Designing a minibinder for a ShKT domain-containing protein

The binder covers a surface made of two helical stretches of the target and nearby loops, where charged and polar side chains lie among hydrophobic ones. The target is a ShKT domain-containing protein from unclassified Deltaproteobacteria, possibly just one domain of it, and the binder has 73 residues. All structures and binding outcomes here are computed, not measured.

Target sequence: MLLGGSQKSAEQVVVSERSKIHGIAQSLGLSDGTAAMVSGATRHSCLETCQLKDDLCRSSDTICDIAKQHHDAEFSDTCLWASTLCTEAKDSCRRCEP

Starting binder: MIKDIQANLDGPFKTLVAQYENDSYILAWAMKGDDGEISANVGFFGMTEKEAKERYEDAIELLERLIEIVKKQ

Predicted complex (target, then binder):
């Protein structure tokens, strides 16, 4: 996990990683459970799709690590949500590859 | 009022978040594709359509900043 030039609390990190997951999910056309006001999914090559999957799942792992360390119910719910999207992203990458 | 601006620049998919005091936020995202072209977009989260309209200029500025960051890679 990279922290920027400023210190970030665990909550700030989870918000940042959750937001990244929302962006990737929107780009891949996955359902992230929100009514976001974003025009359409972006078309991606197979290589890009699988790179996005790697990034999304890394963000998911970060959230879940934080949830484990803090034993916080809200972080744990976010971890579950993020893990579900990681699984969906993996399916998207797999479907793109022959 | 924007309460905080956060960047996540790790990896090829980069984000900027402008978070407002009521926990609504604008998210810009971008990546450079394998053909060298930049793919970028912006979204409004946790706010009404009226609020999003009022914040359109903030969204464009956030998106333009992120595109410049990606171009400098």
């Amino acid at each position: 996990m990279l922290l920027g030039g400023s210190q970030k609390s665990a909550e700030q990190v989870v918000v940042s990683e959750r937001s990244k997951i929302h962006g990737i999910a929107q780009s891949l056309g996955l359902s992230d459970g929100t009514a976001a006001m974003v025009s359409g999914a972006t078309r991606h090559s197979c290589l890009e799709t699988c790179q996005l999957k790697d990034d999304l799942c890394r963000s998911s792992d970060t959230i879940c690590d934080i949830a484990k360390q803090h034993h916080d119910a809200e972080f744990s719910d976010t971890c579950l949500w993020a893990s579900t999207l990681c699984t969906e992203a993996k399916d998207s990458c797999r479907r793109c590859e022959p | 009022m924007i309460k905080d601006i956060q960047a996540n620049l790790d990896g090829p998919f980069k984000t900027l978040v402008a978070q407002y005091e009521n926990d609504s936020y604008i998210l810009a995202w971008a990546m450079k594709g394998d053909d060298g072209e930049i793919s970028a977009n912006v979204g409004f989260f946790g706010m009404t359509e009226k609020e999003a309209k009022e914040r359109y200029e903030d969204a464009i500025e956030l998106l333009e900043r992120l595109i410049e960051i990606v171009k400098k890679q």

Each trial mutates the parent sequence, meaning the best binder so far, and is compared with it. Mutations are always in the binder, and the residues they contact belong to the target.

Trial 1. Problem: In a binder loop, G11 has no steady contact, while F13 packs against target K20, G23, I24, S27 and L52. Rate G11N/F13Y as positive, negative or null for predicted affinity. Solution: Negative, most likely. No reliable pose emerges. A tyrosine hydroxyl may suit this partly hydrophobic patch poorly, or the loop may miss glycine's flexibility.

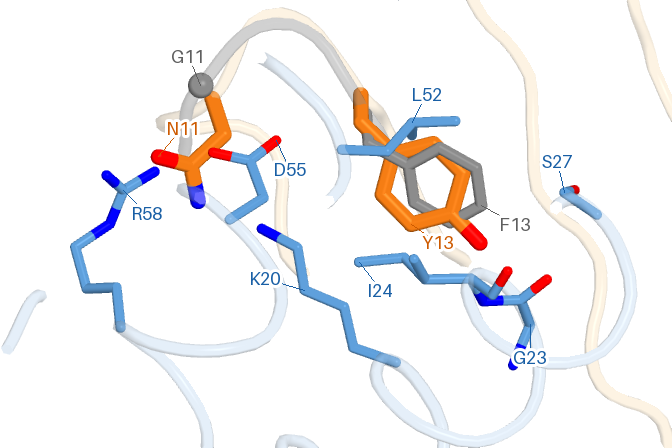
G11N/F13Y laid onto the parent's pose near target K20, I24 and L52, with old side chains gray, new ones orange and target residues blue. Throughout, dashed lines are the polar contacts of just the one model drawn; the text counts only contacts that most of the models share.

Trial 2. Problem: On neighboring strands, T15 rests on target K20, and L27 on target S19 and H22. Should T15A/L27S be expected to bind worse than the parent sequence? Solution: Yes, worse. Its placement is uncertain. Both side chains shrink, probably leaving the target helix less well covered.

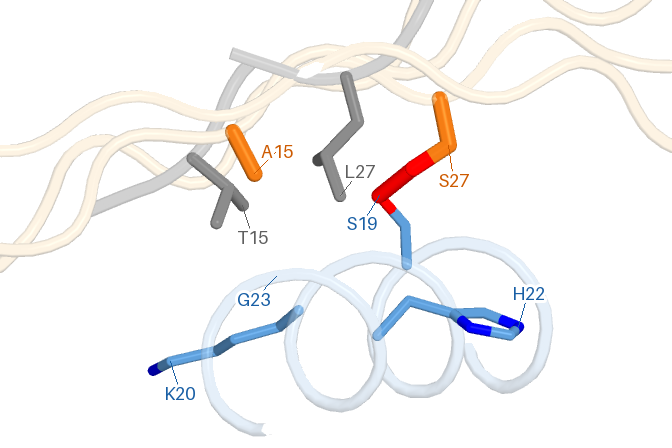
T15A/L27S beside target S19, K20, H22 and G23.

Trial 3. Problem: Loop residue D10 has a backbone hydrogen bond to target K20, and F13 covers the patch around target I24. Loop residue D34 hydrogen bonds to target S45 and E48 and touches L47, though E48 shares its charge. True or false: D10N/F13I/D34N is predicted to outperform the parent sequence. Solution: False, it should underperform. No convincing complex forms. Any relief of charge repulsion is apparently outweighed, perhaps by a poor fit of branched isoleucine.

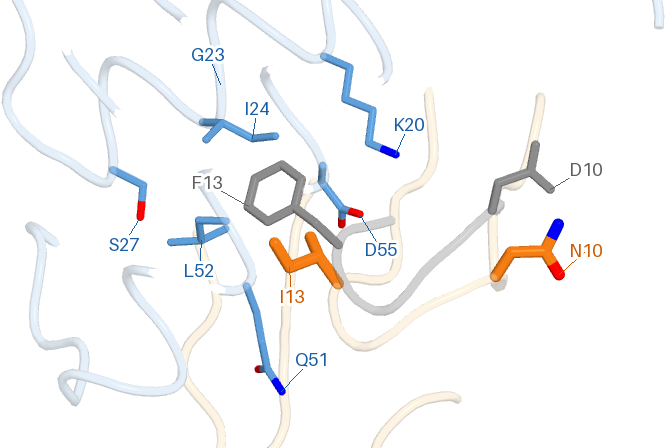
D10N and F13I near target K20, I24, L52 and D55.

Trial 4. Problem: F13 lies against target I24 and L52, while strand residue F44 packs on target M37 and shares a backbone hydrogen bond with it. Assume F13E/F44M is introduced. Is binding predicted to drop? Solution: Yes, it is predicted to drop. The model finds no dependable pose. Burying glutamate against hydrophobic side chains is a plausible cost, though F44M may contribute.

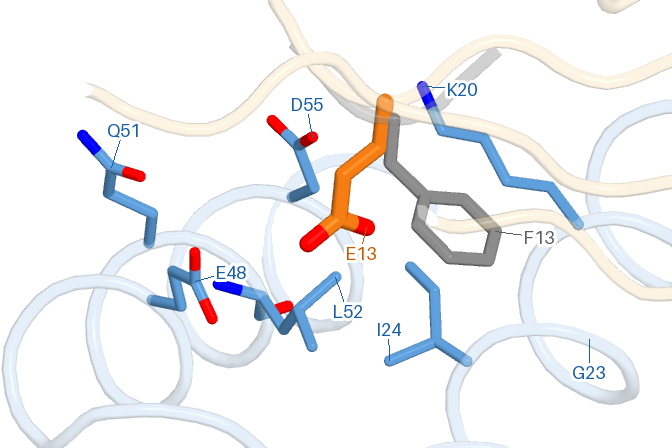
F13E overlaid on the parent's pose among target K20, I24, L52 and D55.

Trial 5. Problem: P12 rests on target D55, F13 sits between the target's helices, and loop residue G46 has no steady partner. Rate P12N/F13M/G46D as positive, negative or null for predicted affinity. Solution: Positive, most likely, and it becomes the parent sequence. N12 packs on target Q51 and D55 and hydrogen bonds to D55. M13 keeps the packing on target I24 and L52, adding backbone hydrogen bonds to K20 and D55. D46 only grazes target T34. Elsewhere, binder Q6 reaches target Q12, and binder N8 bonds to target K20. Replacing proline frees a backbone NH, and flexible methionine may help the loop settle, but neither effect is isolated.

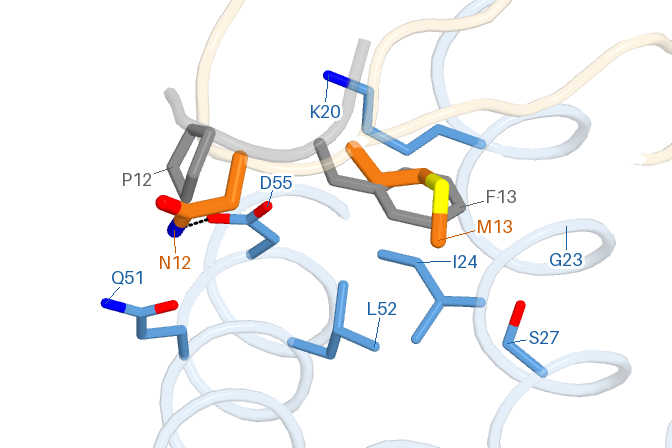
P12N and F13M with target K20, I24, Q51, L52 and D55.

Trial 6. Problem: M13 packs on target I24 and L52, and strand residue F45 on target H22 and A35. Should M13R/F45W be expected to bind worse than the parent sequence? Solution: Yes, far worse. The binder cannot be placed with confidence. Arginine brings charge to a hydrophobic contact, and tryptophan may be too bulky.

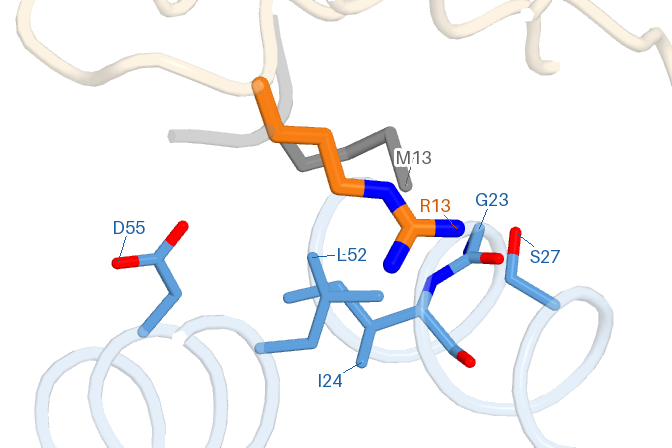
M13R superimposed on the parent's pose near target I24, L52 and D55.

Trial 7. Problem: Strand residue W29 covers target G23, Q26 and V38 and hydrogen bonds to S27, while helix residue K53 just brushes target M37. True or false: W29T/K53M is predicted to outperform the parent sequence. Solution: False, it should fall far short. No reliable pose remains. Target G23 has no side chain, leaving a flat spot that a ring probably covers better than threonine can.

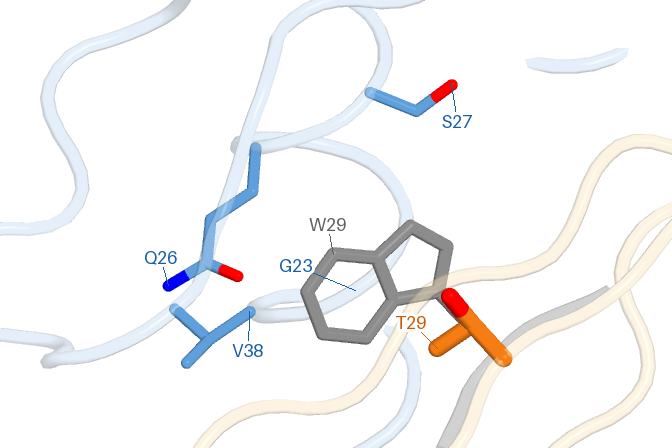
W29T facing target G23, Q26, S27 and V38.

Trial 8. Problem: D10 bonds to target K20 through its backbone, and strand residue G43 hardly reaches target M37 and V38. Assume D10S/G43M is introduced. Is binding predicted to drop? Solution: No, it is predicted to rise, and both mutations are kept. S10 retains the backbone bond, and M43 packs on target Q26. The pose shifts, giving up the contacts of binder Q6, N8 and M13 with target Q12, E17 and D55, respectively. Methionine may fill space that glycine left empty, though serine could share the credit.

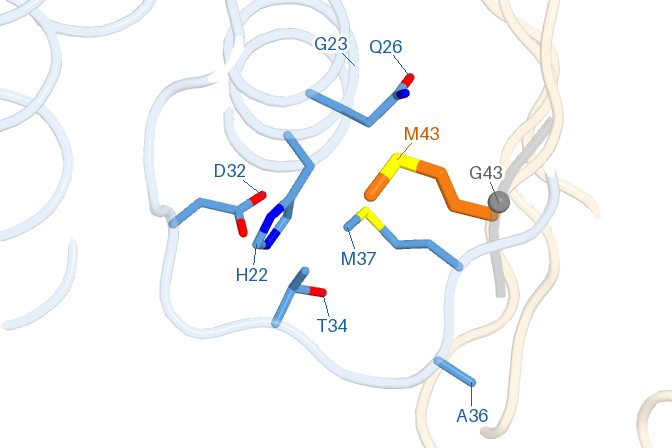
G43M near target H22, Q26, T34 and M37.

Trial 9. Problem: N12 packs on target Q51 and has a backbone hydrogen bond to D55, while strand residue K32 has no steady contact. Rate N12L/K32R as positive, negative or null for predicted affinity. Solution: Strongly negative, most likely. The complex has no trustworthy pose, and the contacts do not reveal which mutation is responsible.

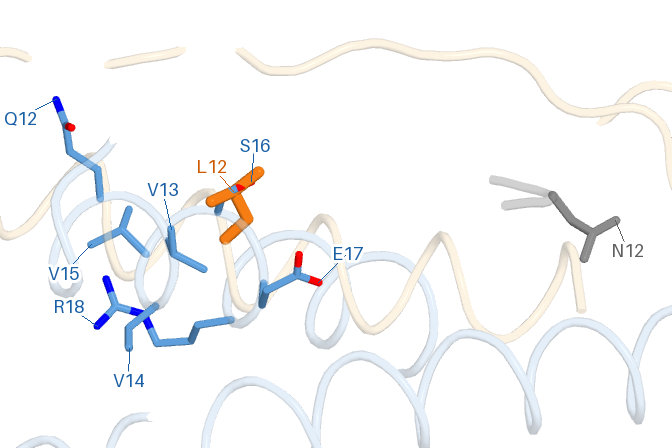
N12L laid onto the parent's pose, with target residues Q12 through R18.

Trial 10. Problem: G11 only skims target D55, and F45 packs on target H22. Should G11H/F45H be expected to bind worse than the parent sequence? Solution: Yes, much worse. Placement is again uncertain. Both replacements of G11 have accompanied losses, as have both of F45, so the loop may need glycine, or target H22 may prefer a plain phenyl ring.

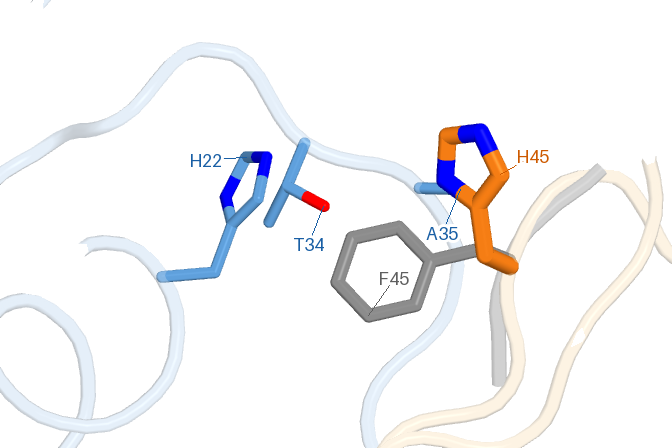
F45H overlaid on the parent's pose beside target H22, T34 and A35.

Trial 11. Problem: Strand residue Q6 has only glancing contact with target Q12 and S16. W29 now packs on target G23, S27 and T42 and hydrogen bonds to Q26. True or false: Q6L/W29Y is predicted to outperform the parent sequence. Solution: True, it should, and it becomes the parent sequence. L6 packs on target Q12 and V15, while Y29 keeps only the G23 contact. The pose shifts, and binder D4, N8 and S10 gain hydrogen bonds to target Q12, E17 and K20, respectively. Leucine plausibly gives V15 a hydrophobic partner while tyrosine preserves a ring over G23.

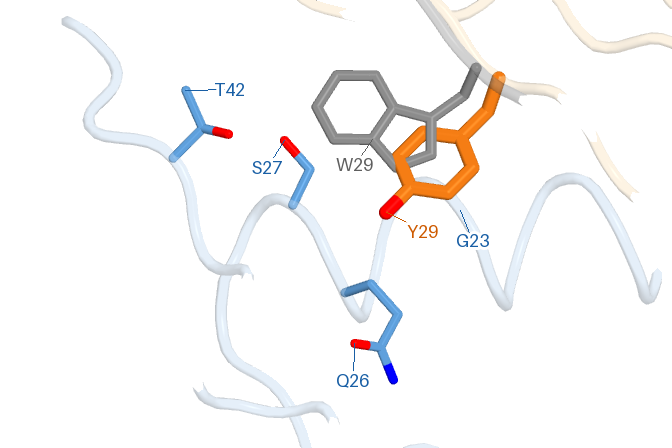
W29Y opposite target G23, Q26, S27 and T42.

Trial 12. Problem: N12 packs on and hydrogen bonds to target Q51, with its backbone bonded to D55. Helix residue E49 has no steady partner. Assume N12L/E49K is introduced. Is binding predicted to drop? Solution: No, it is predicted to rise, and both mutations carry forward. L12 packs on target E48 and L52 and keeps its backbone bond to D55, although binder M13 loses its own. K49 makes no steady contact. Leucine seems to extend the hydrophobic cover of L52. The loss in trial 9 may therefore reflect K32R or the different parent.

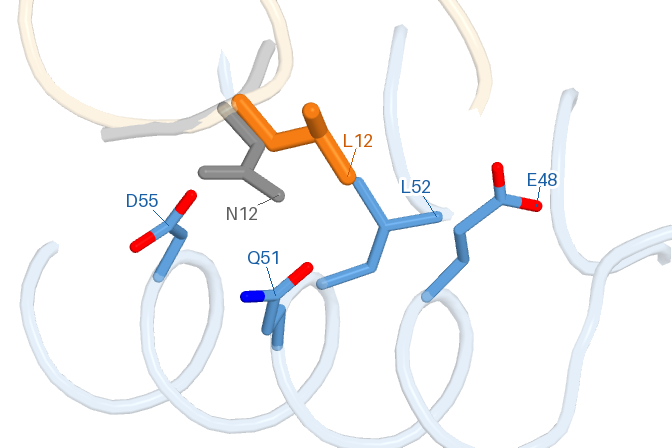
N12L beside target E48, Q51, L52 and D55.

Trial 13. Problem: Strand residue Y25 hydrogen bonds to target R18. D34 bonds to target S45 and, through its backbone, to the like-charged E48. Rate Y25E/D34E as positive, negative or null for predicted affinity. Solution: Strongly negative, most likely. No dependable pose is found. Glutamate could in principle pair with R18, but may lack tyrosine's reach, and D34E may add a cost.

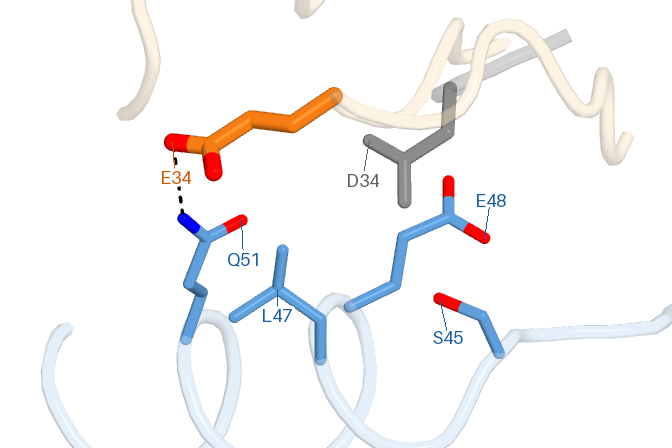
D34E near target S45, L47, E48 and Q51.

Trial 14. Problem: Strand residue D4 hydrogen bonds to target Q12, and D34 sits against target S45 and E48. Should D4Q/D34E be expected to bind worse than the parent sequence? Solution: Yes, worse. Both new residues keep the old hydrogen bonds, and E34 also packs on target L47 while staying near the charge of E48. Binder Y29 gains target Q26, and binder M43 loses target T34. These contacts do not clearly explain the decline. Since the pose survives D34E here, Y25E is the likelier reason it vanished in trial 13.

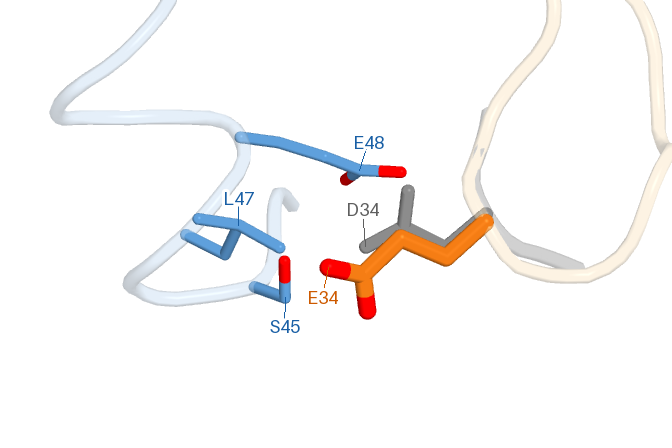
D34E with target S45, L47 and E48.

Trial 15. Problem: Y25 bonds to target R18, K32 has no lasting contact, and D34 bonds to target S45 and E48. True or false: Y25E/K32R/D34E is predicted to outperform the parent sequence. Solution: False, it should do far worse. The pose is unresolved, as in trial 13, so adding K32R does not rescue that pair.

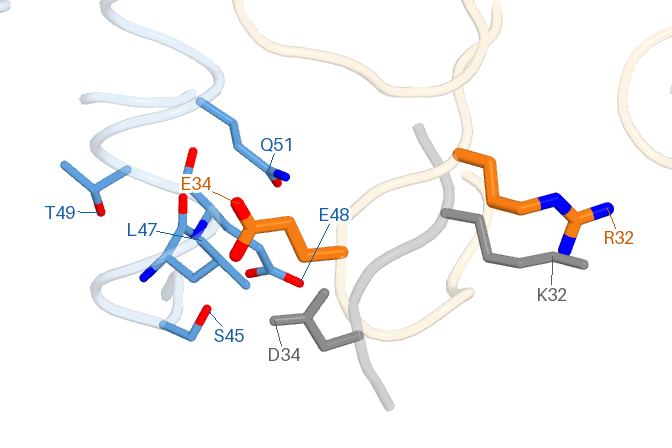
K32R and D34E superimposed on the parent's pose near target S45, L47 and E48.

Trial 16. Problem: Strand residue A7 grazes target K8 and S16, while S10 has a backbone bond to target K20 and T15 packs on that same lysine. Assume A7G/S10N/T15R is introduced. Is binding predicted to drop? Solution: Yes, it is predicted to drop sharply. No credible pose emerges. Arginine may repel K20 and glycine may loosen the strand. Alanine at 15 and asparagine at 10 also accompanied earlier losses, so the fit around K20 may be exacting.

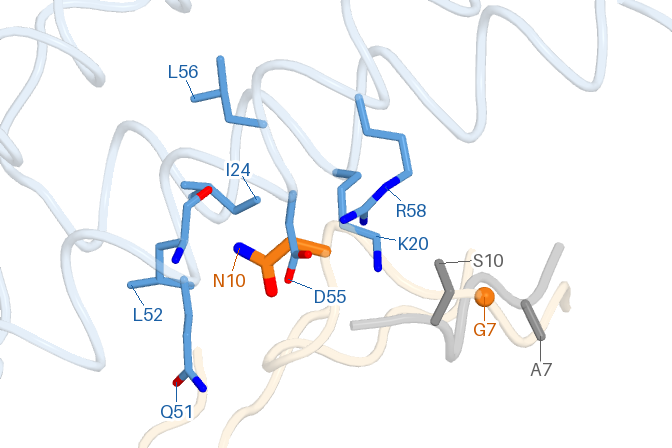
A7G and S10N laid onto the parent's pose, with target K20, I24, L52 and D55.

Trial 17. Problem: Y29 lies over target G23, and D34 hydrogen bonds to target S45 and E48. Rate Y29L/D34T as positive, negative or null for predicted affinity. Solution: Strongly negative, most likely. The model cannot settle on a pose. Leucine lacks the flat face that seems to suit G23, and threonine may not reproduce aspartate's bond to S45.

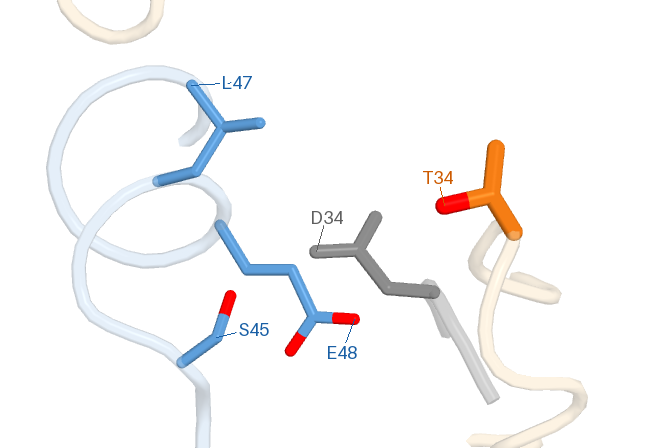
D34T overlaid on the parent's pose beside target S45, L47 and E48.

Trial 18. Problem: D4 hydrogen bonds to target Q12, and L27 packs on target S19. Should D4S/L27F be expected to bind worse than the parent sequence? Solution: Yes, far worse. S4 has no steady contact, while F27 spreads over target S19, K20 and G23. Binder N8, M31 and M43 lose their contacts with target S16, E48 and Q26, respectively. The larger ring may disturb the surrounding fit, and the lost Q12 bond may matter too.

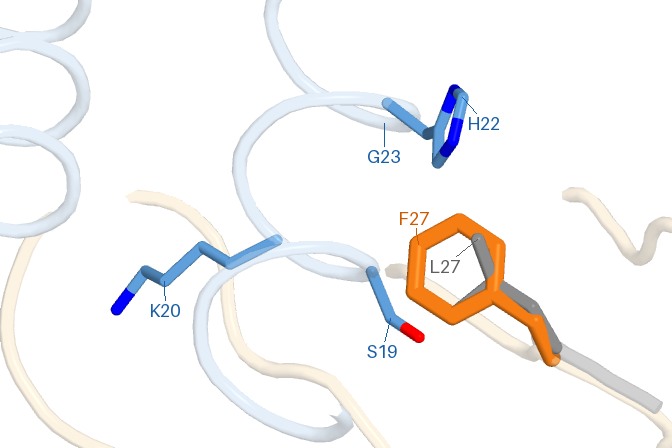
L27F against target S19, K20, H22 and G23.

Trial 19. Problem: L27 and Y29 rest on target S19 and G23, respectively. True or false: L27H/Y29S is predicted to outperform the parent sequence. Solution: False, it should underperform badly. H27 packs on target S19 and hydrogen bonds to its backbone, but S29 has no steady partner. Binder M43 trades target T34 for H22, and binder M13 loses its backbone bond to target K20. The new polar contact apparently cannot make up for uncovering G23.

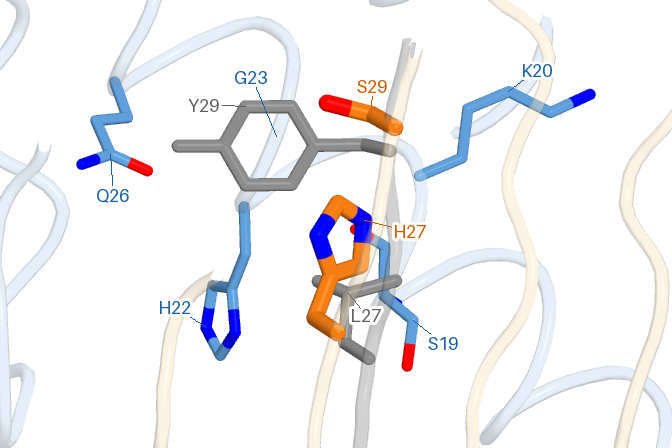
L27H/Y29S facing target S19, K20, H22, G23 and Q26.

The best design comes from trial 12 and differs from the start by Q6L/D10S/P12L/F13M/W29Y/G43M/G46D/E49K. It is predicted to bind far better than the starting binder, with a confidently modelled interface.

Final binder: MIKDILANLSGLMKTLVAQYENDSYILAYAMKGDDGEISANVMFFDMTKKEAKERYEDAIELLERLIEIVKKQ

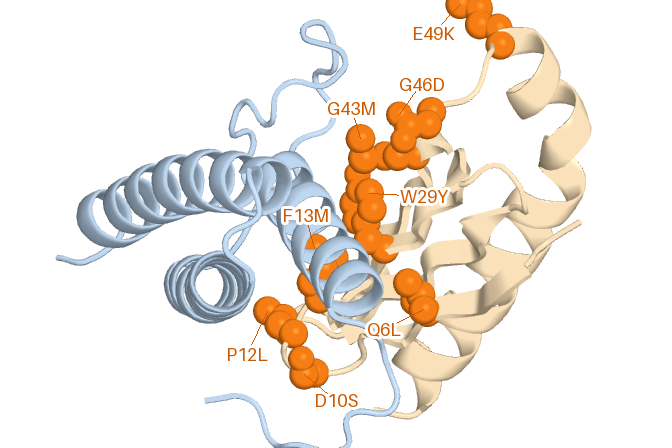
The final complex, with the target pale blue, the binder pale orange and side chains that differ from the start shown as orange spheres.

What does this target want from a binder? Mutations always came in groups, so each preference is an inference. The predictions favor nonaromatic hydrophobic side chains around target L52: binder L12, M31 and M13, the last also covering target I24. Along the target's first helix they favor binder L6 on V15, L27 on S19, an aromatic ring at 29 over G23, M43 on Q26 and F45 on H22. Target K20 is a hub for binder N8, T15 and the backbone of S10 and M13. Polar partners complete the interface: binder D4 for target Q12, Y25 for R18, and D34 for S45, despite the nearby charge of target E48.

The predictions argue against charge at binder position 13, losing the ring at 29, and smaller or ring-shaped replacements for L27. Changes to binder G11, T15, Y25, K32, D34 and F45 appear only in variants predicted to bind worse, so these are best left alone. An added contact is no guarantee of better predicted binding when the surrounding fit suffers.